Q: The target is a PTS EIIB type-2 domain-containing protein from Bacillota: MLKIVTVCGLGVGSSLIMKITVDNAMAQLGVKCNIEHWDMGTVKGKECDLIVTTNGFKKQFADQDNVVFVENIVDVNEMKKALKTYLEAKSLL

The starting minibinder is: SNKRRAIRLFEKHFEMFVEDFRKALRRKGFSDRQIRRFIRRFREVGRRVFREFVRRENFEGFDITDRLRFVYEVFQRIREKMMEEVRKEQ

Folding the sequences together gives this model.
């Protein structure tokens, strides 16, 4: 089971909305996963397979290769494309 | 209908947003009694904001992204109002 963590610093509840968007995108891709939402201050040290976050945080995650970045946290199609590209690159799809 | 699907999406996730708000209040150090009062207010404010957004929205052509945008916008407005109330008690 793929363990995904959503992280967003756009405001209270933004990582939760991102979790919902990821859930919808992964369902469309037919991939089962466990998704947790966290804020930026507590994501450090979380055990996960994949972090999904926004383009504004590329510096914070620059030395990690298990991160997917999106611009619009409610855009299911953007999210699906980004996740598909990542999963294919990791031979998980 | 697109309207009913958007309403269902909001209703499905409402309690998750309530819990997220509850956790934020706990991190701020409010007592259990204060938190229960703020959560009651969140639900009251939530109902009023939701009805206003549903009344104003044209759901024609909505896909899942549009429904998520709608839900996010409603919760952002609820959050704005509730954070103002929280700030007044800090």
């Amino acid at each position: 089971m793929l363990k995904i963590v959503t992280v967003c610093g756009l405001g209270v509840g933004s990582s939760l909305i991102m979790k919902i968007t990821v859930d919808n995108a992964m369902a469309q891709l037919g991939v089962k996963c466990n998704i947790e939402h966290w804020d930026m201050g507590t994501v450090k040290g979380k055990e996960c397979d994949l972090i999904v976050t926004t383009n504004g945080f590329k510096k914070q995650f620059a030395d990690q290769d298990n991160v997917v970045f999106v611009e619009n946290i409610v855009d299911v199609n953007e999210m699906k494309k980004a996740l598909k590209t990542y999963l294919e690159a990791k031979s998980l799809l | 209908s697109n309207k009913r699907r958007a309403i269902r999406l909001f209703e499905k996730h409402f309690e998750m947003f309530v819990e997220d708000f509850r956790k934020a209040l706990r991190r701020k150090g409010f007592s259990d009694r204060q938190i229960r009062r703020f959560i009651r207010r969140f639900r009251e404010v939530g109902r009023r904001v939701f009805r206003e957004f549903v009344r104003r929205e044209n759901f024609e052509g909505f896909d899942i992204t549009d429904r998520l945008r709608f839900v996010y916008e409603v919760f952002q407005r609820i959050r704005e109002k509730m954070m103002e109330e929280v700030r007044k008690e800090q």

Where do they meet?

A: Binder helices 1 and 3 cover a hydrophobic patch formed by the target's helical L16, I17, I20 and V76 and its loop residues V12, I73 and V74. Every structure and binding effect here is computed, not measured. Swaps always change the binder, starting from the baseline, the best design so far.

Q: F17R+L68Y replaces F17 in helix 1, against target L16, I17 and I20, and L68 in helix 3, against target I20, T21 and V74. Is the target held more firmly?

A: No, far less firmly in the prediction, with no reliable pose. Charge and bulk probably suit this greasy patch poorly.

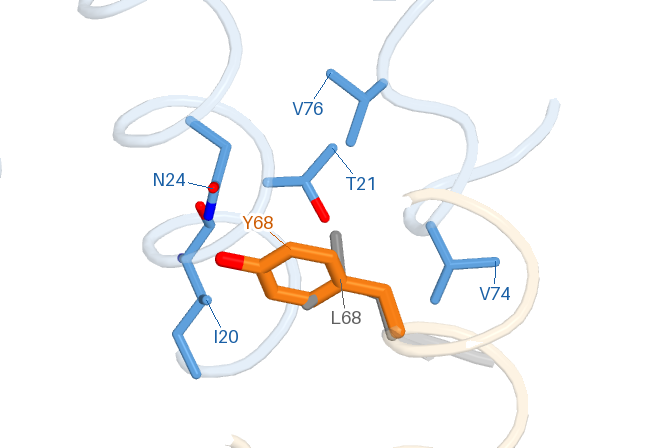
L68Y overlaid on the baseline pose, old side chain gray and new orange, with target I20, T21 and V74 blue. Here and below, any dashes link polar atoms that lie close in one sampled model; some don't hold up in repeat predictions, and the text doesn't count them.

Q: Could H13A+F17Y+L68M, which also shortens the histidine touching target I20, cost some grip?

A: Yes, the predicted grip loosens sharply, and placement becomes uncertain. Uncovering I20 or burying a hydroxyl may contribute.

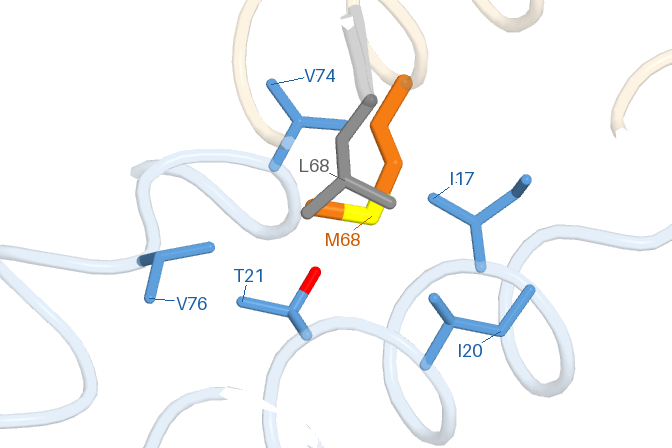
L68M beside target I20, T21 and V74.

Q: In E44R+Y72H+E84K, only helix 3's Y72 has steady contacts, with target I17, I73 and V74. True or false: this design binds less tightly.

A: False; modelled binding is roughly equal, so the baseline stays. Histidine loses target I73 but keeps I17 and V74, suggesting a smaller ring can serve.

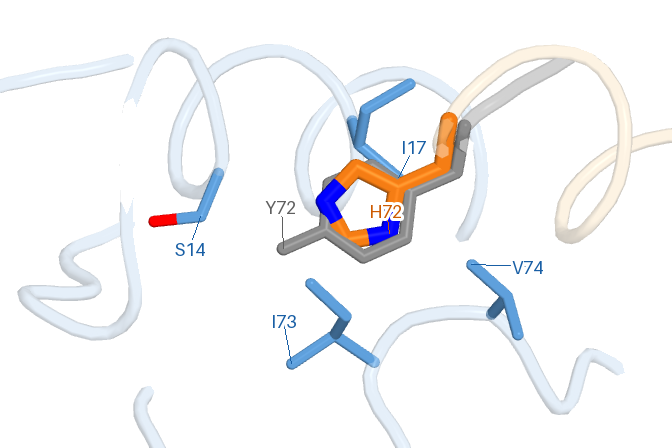
Y72H beside target I17, I73 and V74.

Q: I'm curious whether L68F+Y72F+R79F holds more firmly. R79, farther along helix 3, rests on target V12.

A: No, less firmly, as computed. F79 keeps that contact, F72 trades target I73 for I20, and F68 trades target V74 for N24 and V76. Binder I64 loses target N24, perhaps crowded out by F68.

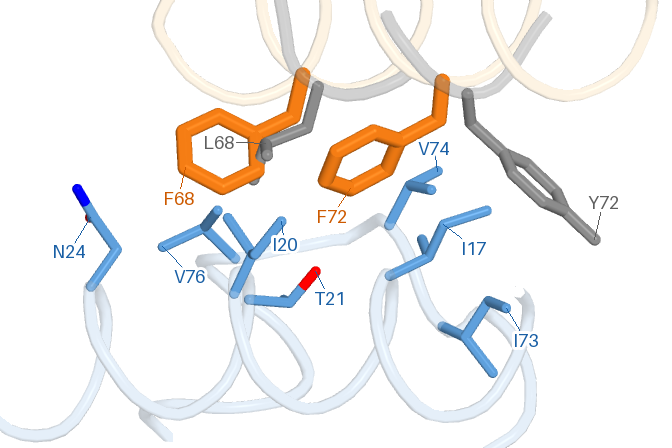
L68F+Y72F beside target I17, I20, N24 and V74.

Q: Binder T65, in helix 3, touches target D75 and hydrogen-bonds to the backbone of target V76. Could F17S+T65K weaken the grip?

A: Yes, the expected grip is far looser, with no dependable pose. Serine probably sacrifices hydrophobic cover, and lysine may fit poorly.

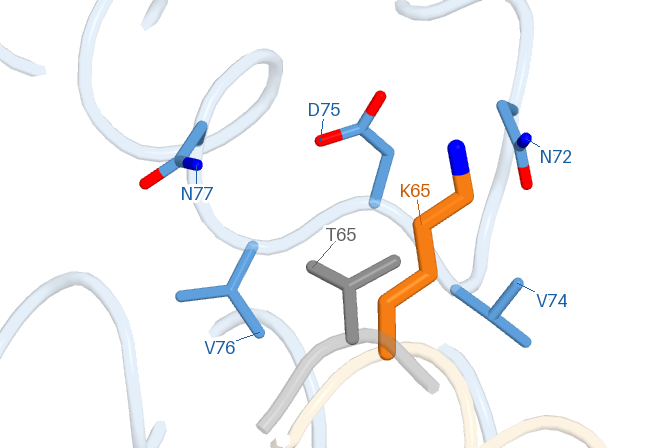
T65K beside target D75 and V76.

Q: H13N+L68I+Q76M changes two residues touching target I20, plus Q76, which has no steady partner. True or false: binding weakens.

A: False; predicted binding tightens, making this the baseline. N13 and I68 keep the old contacts, and M76 grazes target V12. Binder M16, T65 and F75 gain target H37, V74 and G13, respectively. The helices may seat better, though no single swap can be credited.

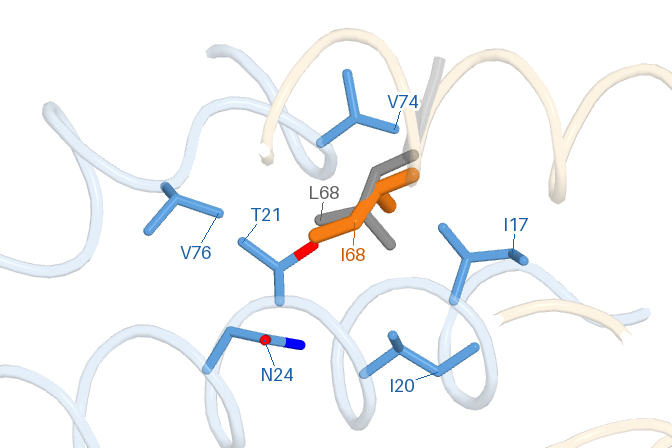
L68I beside target I20, T21 and V74.

Q: Does R27N+Y72V+R79Y hold more firmly? Binder R27 brushes target D39, while Y72 and R79 reach the target's loops.

A: No, far less firmly in the model. Y79 keeps target V12, but N27 has no steady partner and V72 retains only target I17. Valine seems too short to reach the neighbouring loop.

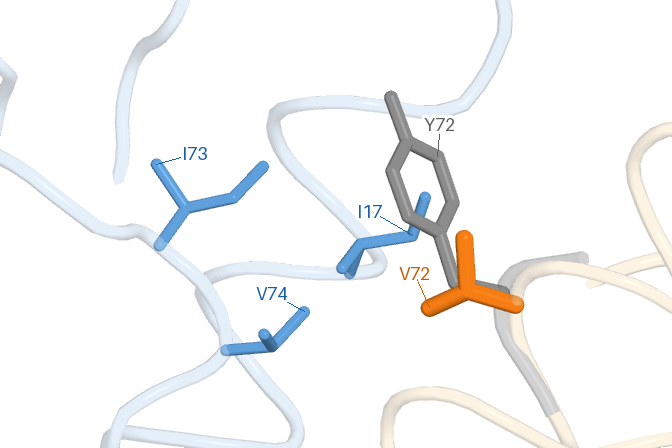
Y72V beside target I17, I73 and V74.

Q: Binder M16, in helix 1, lies against target L16, K19, I20 and H37. Could M16Y+I68M+Y72W cost grip?

A: Yes, the computed grip loosens greatly. M68 and W72 preserve their partners, but Y16 keeps only target L16. A rigid ring may fit poorly where methionine can bend.

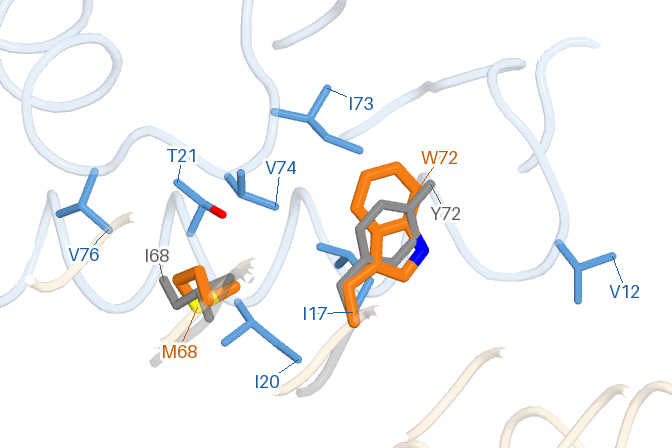
I68M+Y72W beside target I17, I20 and V74.

Q: True or false: M16V+Y72I, changing residues on target L16 and I17 respectively, binds less tightly.

A: True, far less tightly by prediction, without a trustworthy pose. These beta-branched replacements probably lack the reach of methionine and tyrosine.

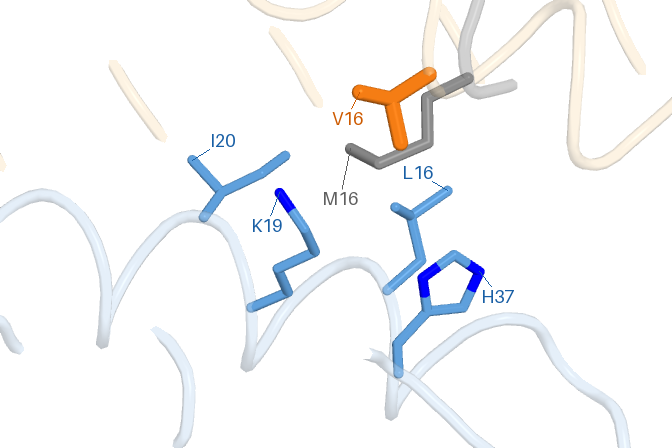
M16V beside target L16, K19, I20 and H37.

Q: Binder L9 skims target I20 and N24, K12 skims target D23, and I64 meets target N24 and V76. Is L9F+K12R+I64V any firmer?

A: No, the modelled hold weakens. F9 settles on target I20 and V64 keeps its partners, but R12 has none and binder M16 loses target H37. Helix 1 may have shifted.

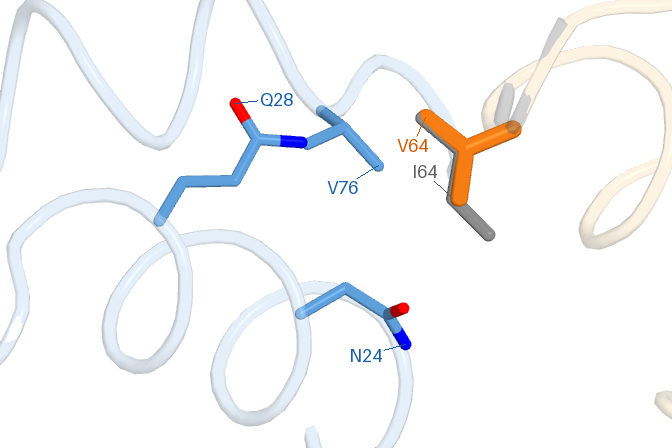
I64V beside target N24, Q28 and V76.

Q: Could I39L+T65Y cost grip? I39, in helix 2, has no steady target contact; T65 touches target V74 and D75 besides making its backbone bond.

A: No, the predicted grip tightens greatly, giving a new baseline. Y65 keeps both contacts but loses the bond. Binder L9 gains target I20, M16 leaves target K19 and I20, and F17 moves from target L16 to V12 and G13. Reseating may help, but the swaps' roles cannot be separated.

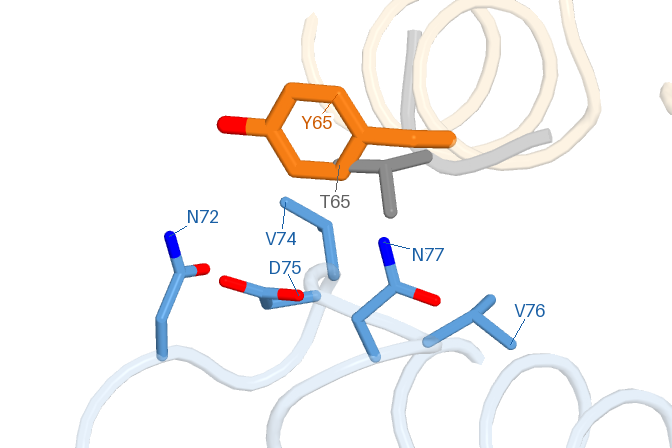
T65Y beside target V74, D75 and V76.

Q: Binder N13 touches target I20, D20 hydrogen-bonds to target H37, and V71 grazes target I17. True or false: N13W+D20Y+V71Y binds less tightly.

A: True; expected binding is far weaker and the pose unresolved. The large rings probably overcrowd the interface.

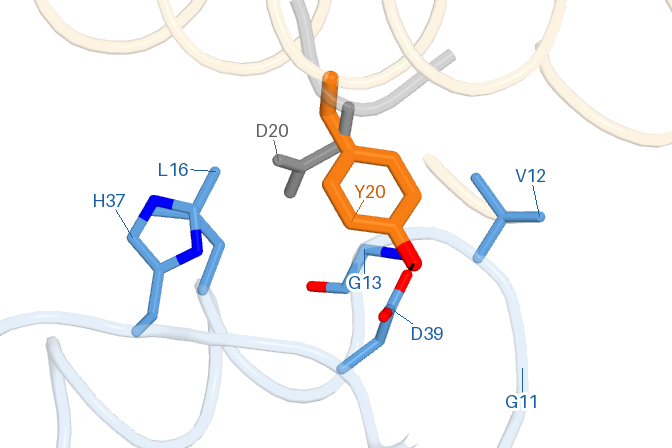
D20Y beside target L16, H37 and D39.

Q: Binder F75 covers target L16 and I17, and R79 now hydrogen-bonds to the backbone of target L10 and V12. I wonder whether Y72L+F75V+R79F holds more firmly.

A: No, the computed hold is far weaker, with no convincing placement. Losing aromatic cover and arginine's hydrogen bonds plausibly explains it.

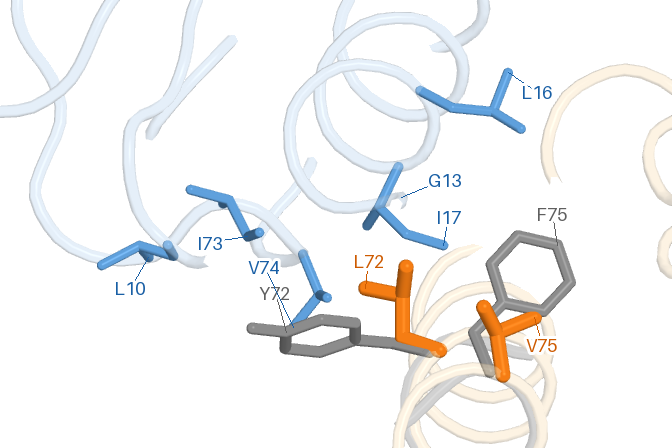
Y72L+F75V overlaid on the baseline pose, beside target L16, I17, I73 and V74.

Q: Could M16A+A24M+F75Y loosen the grip? Binder M16 now touches target L16 and H37, and A24 skims target V12.

A: Yes, greatly, the model predicts. A16 loses target H37, Y75 loses target L16, and M24 finds no steady partner. Binder R79 also drops its bond to target L10. Alanine may be too short and the hydroxyl unwelcome.

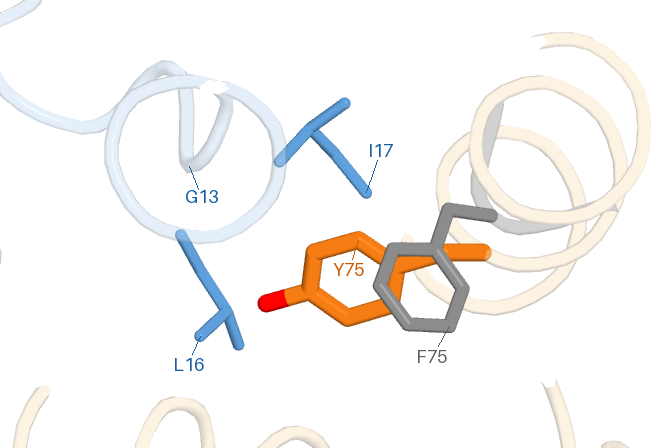
F75Y beside target G13, L16 and I17.

Q: True or false: Y65N+I68W, replacing two residues on target V74, binds less tightly.

A: True; predicted binding falls steeply, and no clear pose emerges. Tryptophan likely overfills the space isoleucine occupies.

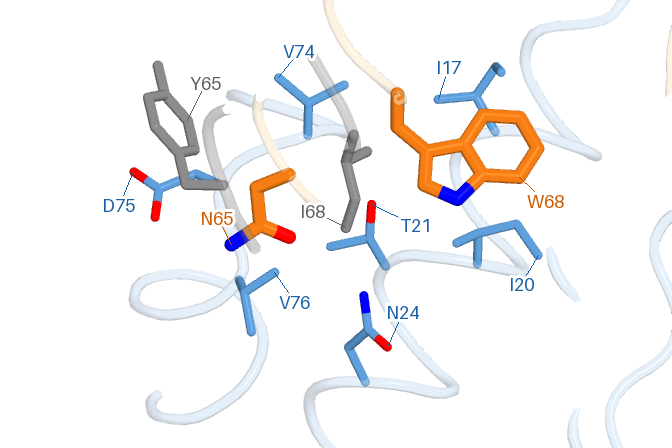
Y65N+I68W beside target I20, T21, V74 and D75.

Q: Does N13Y+Y65T+I68L, altering contacts with target I20, T21, V74 and D75, hold more firmly?

A: No, far less firmly, as modelled. Y13 hydrogen-bonds to target D23 and T65 regains its backbone bond, but L68 loses target V74, and binder L9, M16 and F75 lose contacts too. The lost packing apparently outweighs the new bonds.

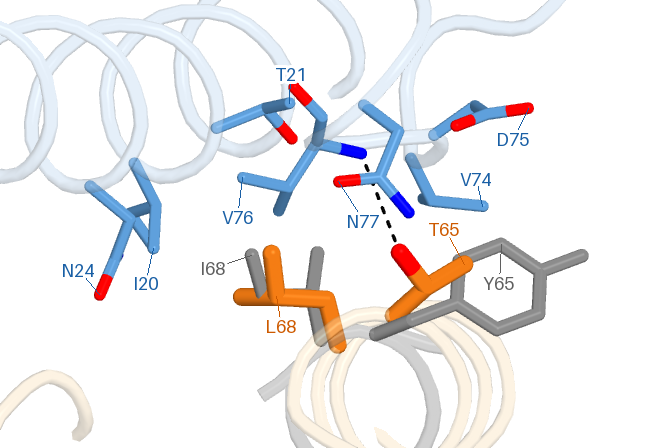
Y65T+I68L beside target I20, V74 and V76.

Q: Could F38L+Y65T+E84K cost grip? Only Y65 has steady contacts, with target V74 and D75.

A: No, the computed grip tightens, and this becomes the baseline. T65 touches target V74 and bonds to the V76 backbone, while binder R69 gains target V74. That loop may be better anchored, though the distant swaps could contribute.

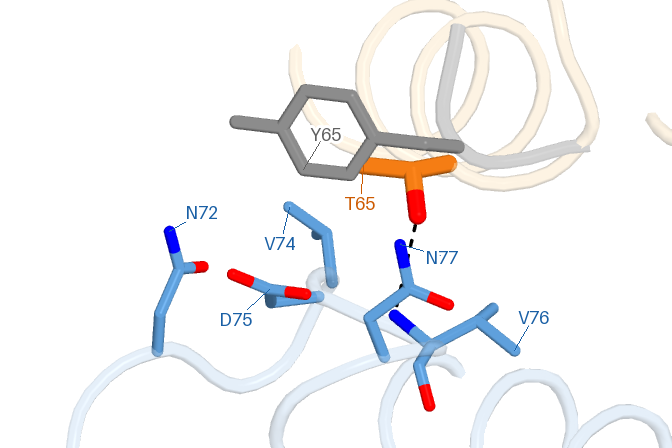
Y65T beside target V74, D75 and V76.

Q: Binder N13 meets target I20, F17 covers target V12 and G13, and L38 has no steady target contact. True or false: N13H+F17L+L38F binds less tightly.

A: False; predicted binding is about equal, so the baseline stands. H13 adds target L16, perhaps compensating as L17 loses target G13 and M16 loses target H37.

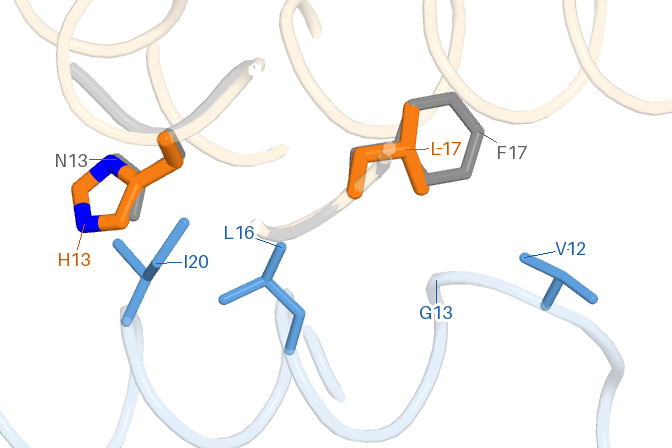
N13H+F17L beside target V12, G13, L16 and I20.

Q: Which design is best overall?

A: The one carrying H13N+F38L+I39L+L68I+Q76M+E84K, with a confident interface and far tighter predicted binding than the start: SNKRRAIRLFEKNFEMFVEDFRKALRRKGFSDRQIRRLLRRFREVGRRVFREFVRRENFEGFDITDRIRFVYEVFMRIREKMMKEVRKEQ

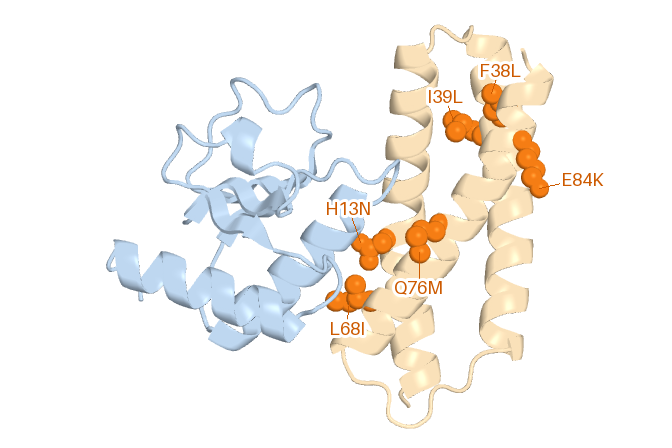
The final complex, target pale blue and binder pale orange, with side chains changed from the start as orange spheres.

Q: What does this target want from a binder?

A: The predictions favor closely fitted hydrophobic side chains along helix 3: I64 against target N24 and V76, I68 between target I20, T21 and V74, Y72 spanning target I17, I73 and V74, and F75 on target L16 and I17. On helix 1, they favor flexible M16 and a nonpolar phenylalanine or leucine at 17.

Polar anchors surround that core. Binder T65 and R79 bond to the target's backbone, D20 bonds to target H37, and R27 forms a salt bridge with target D39. Tyrosine also appears acceptable at 65, and histidine at 13 and 72.

Because the swaps come in groups, the cautions are inferences: avoid polar residues at 17, large rings at 13 or 68, short side chains at 16, and aliphatic replacements at 72.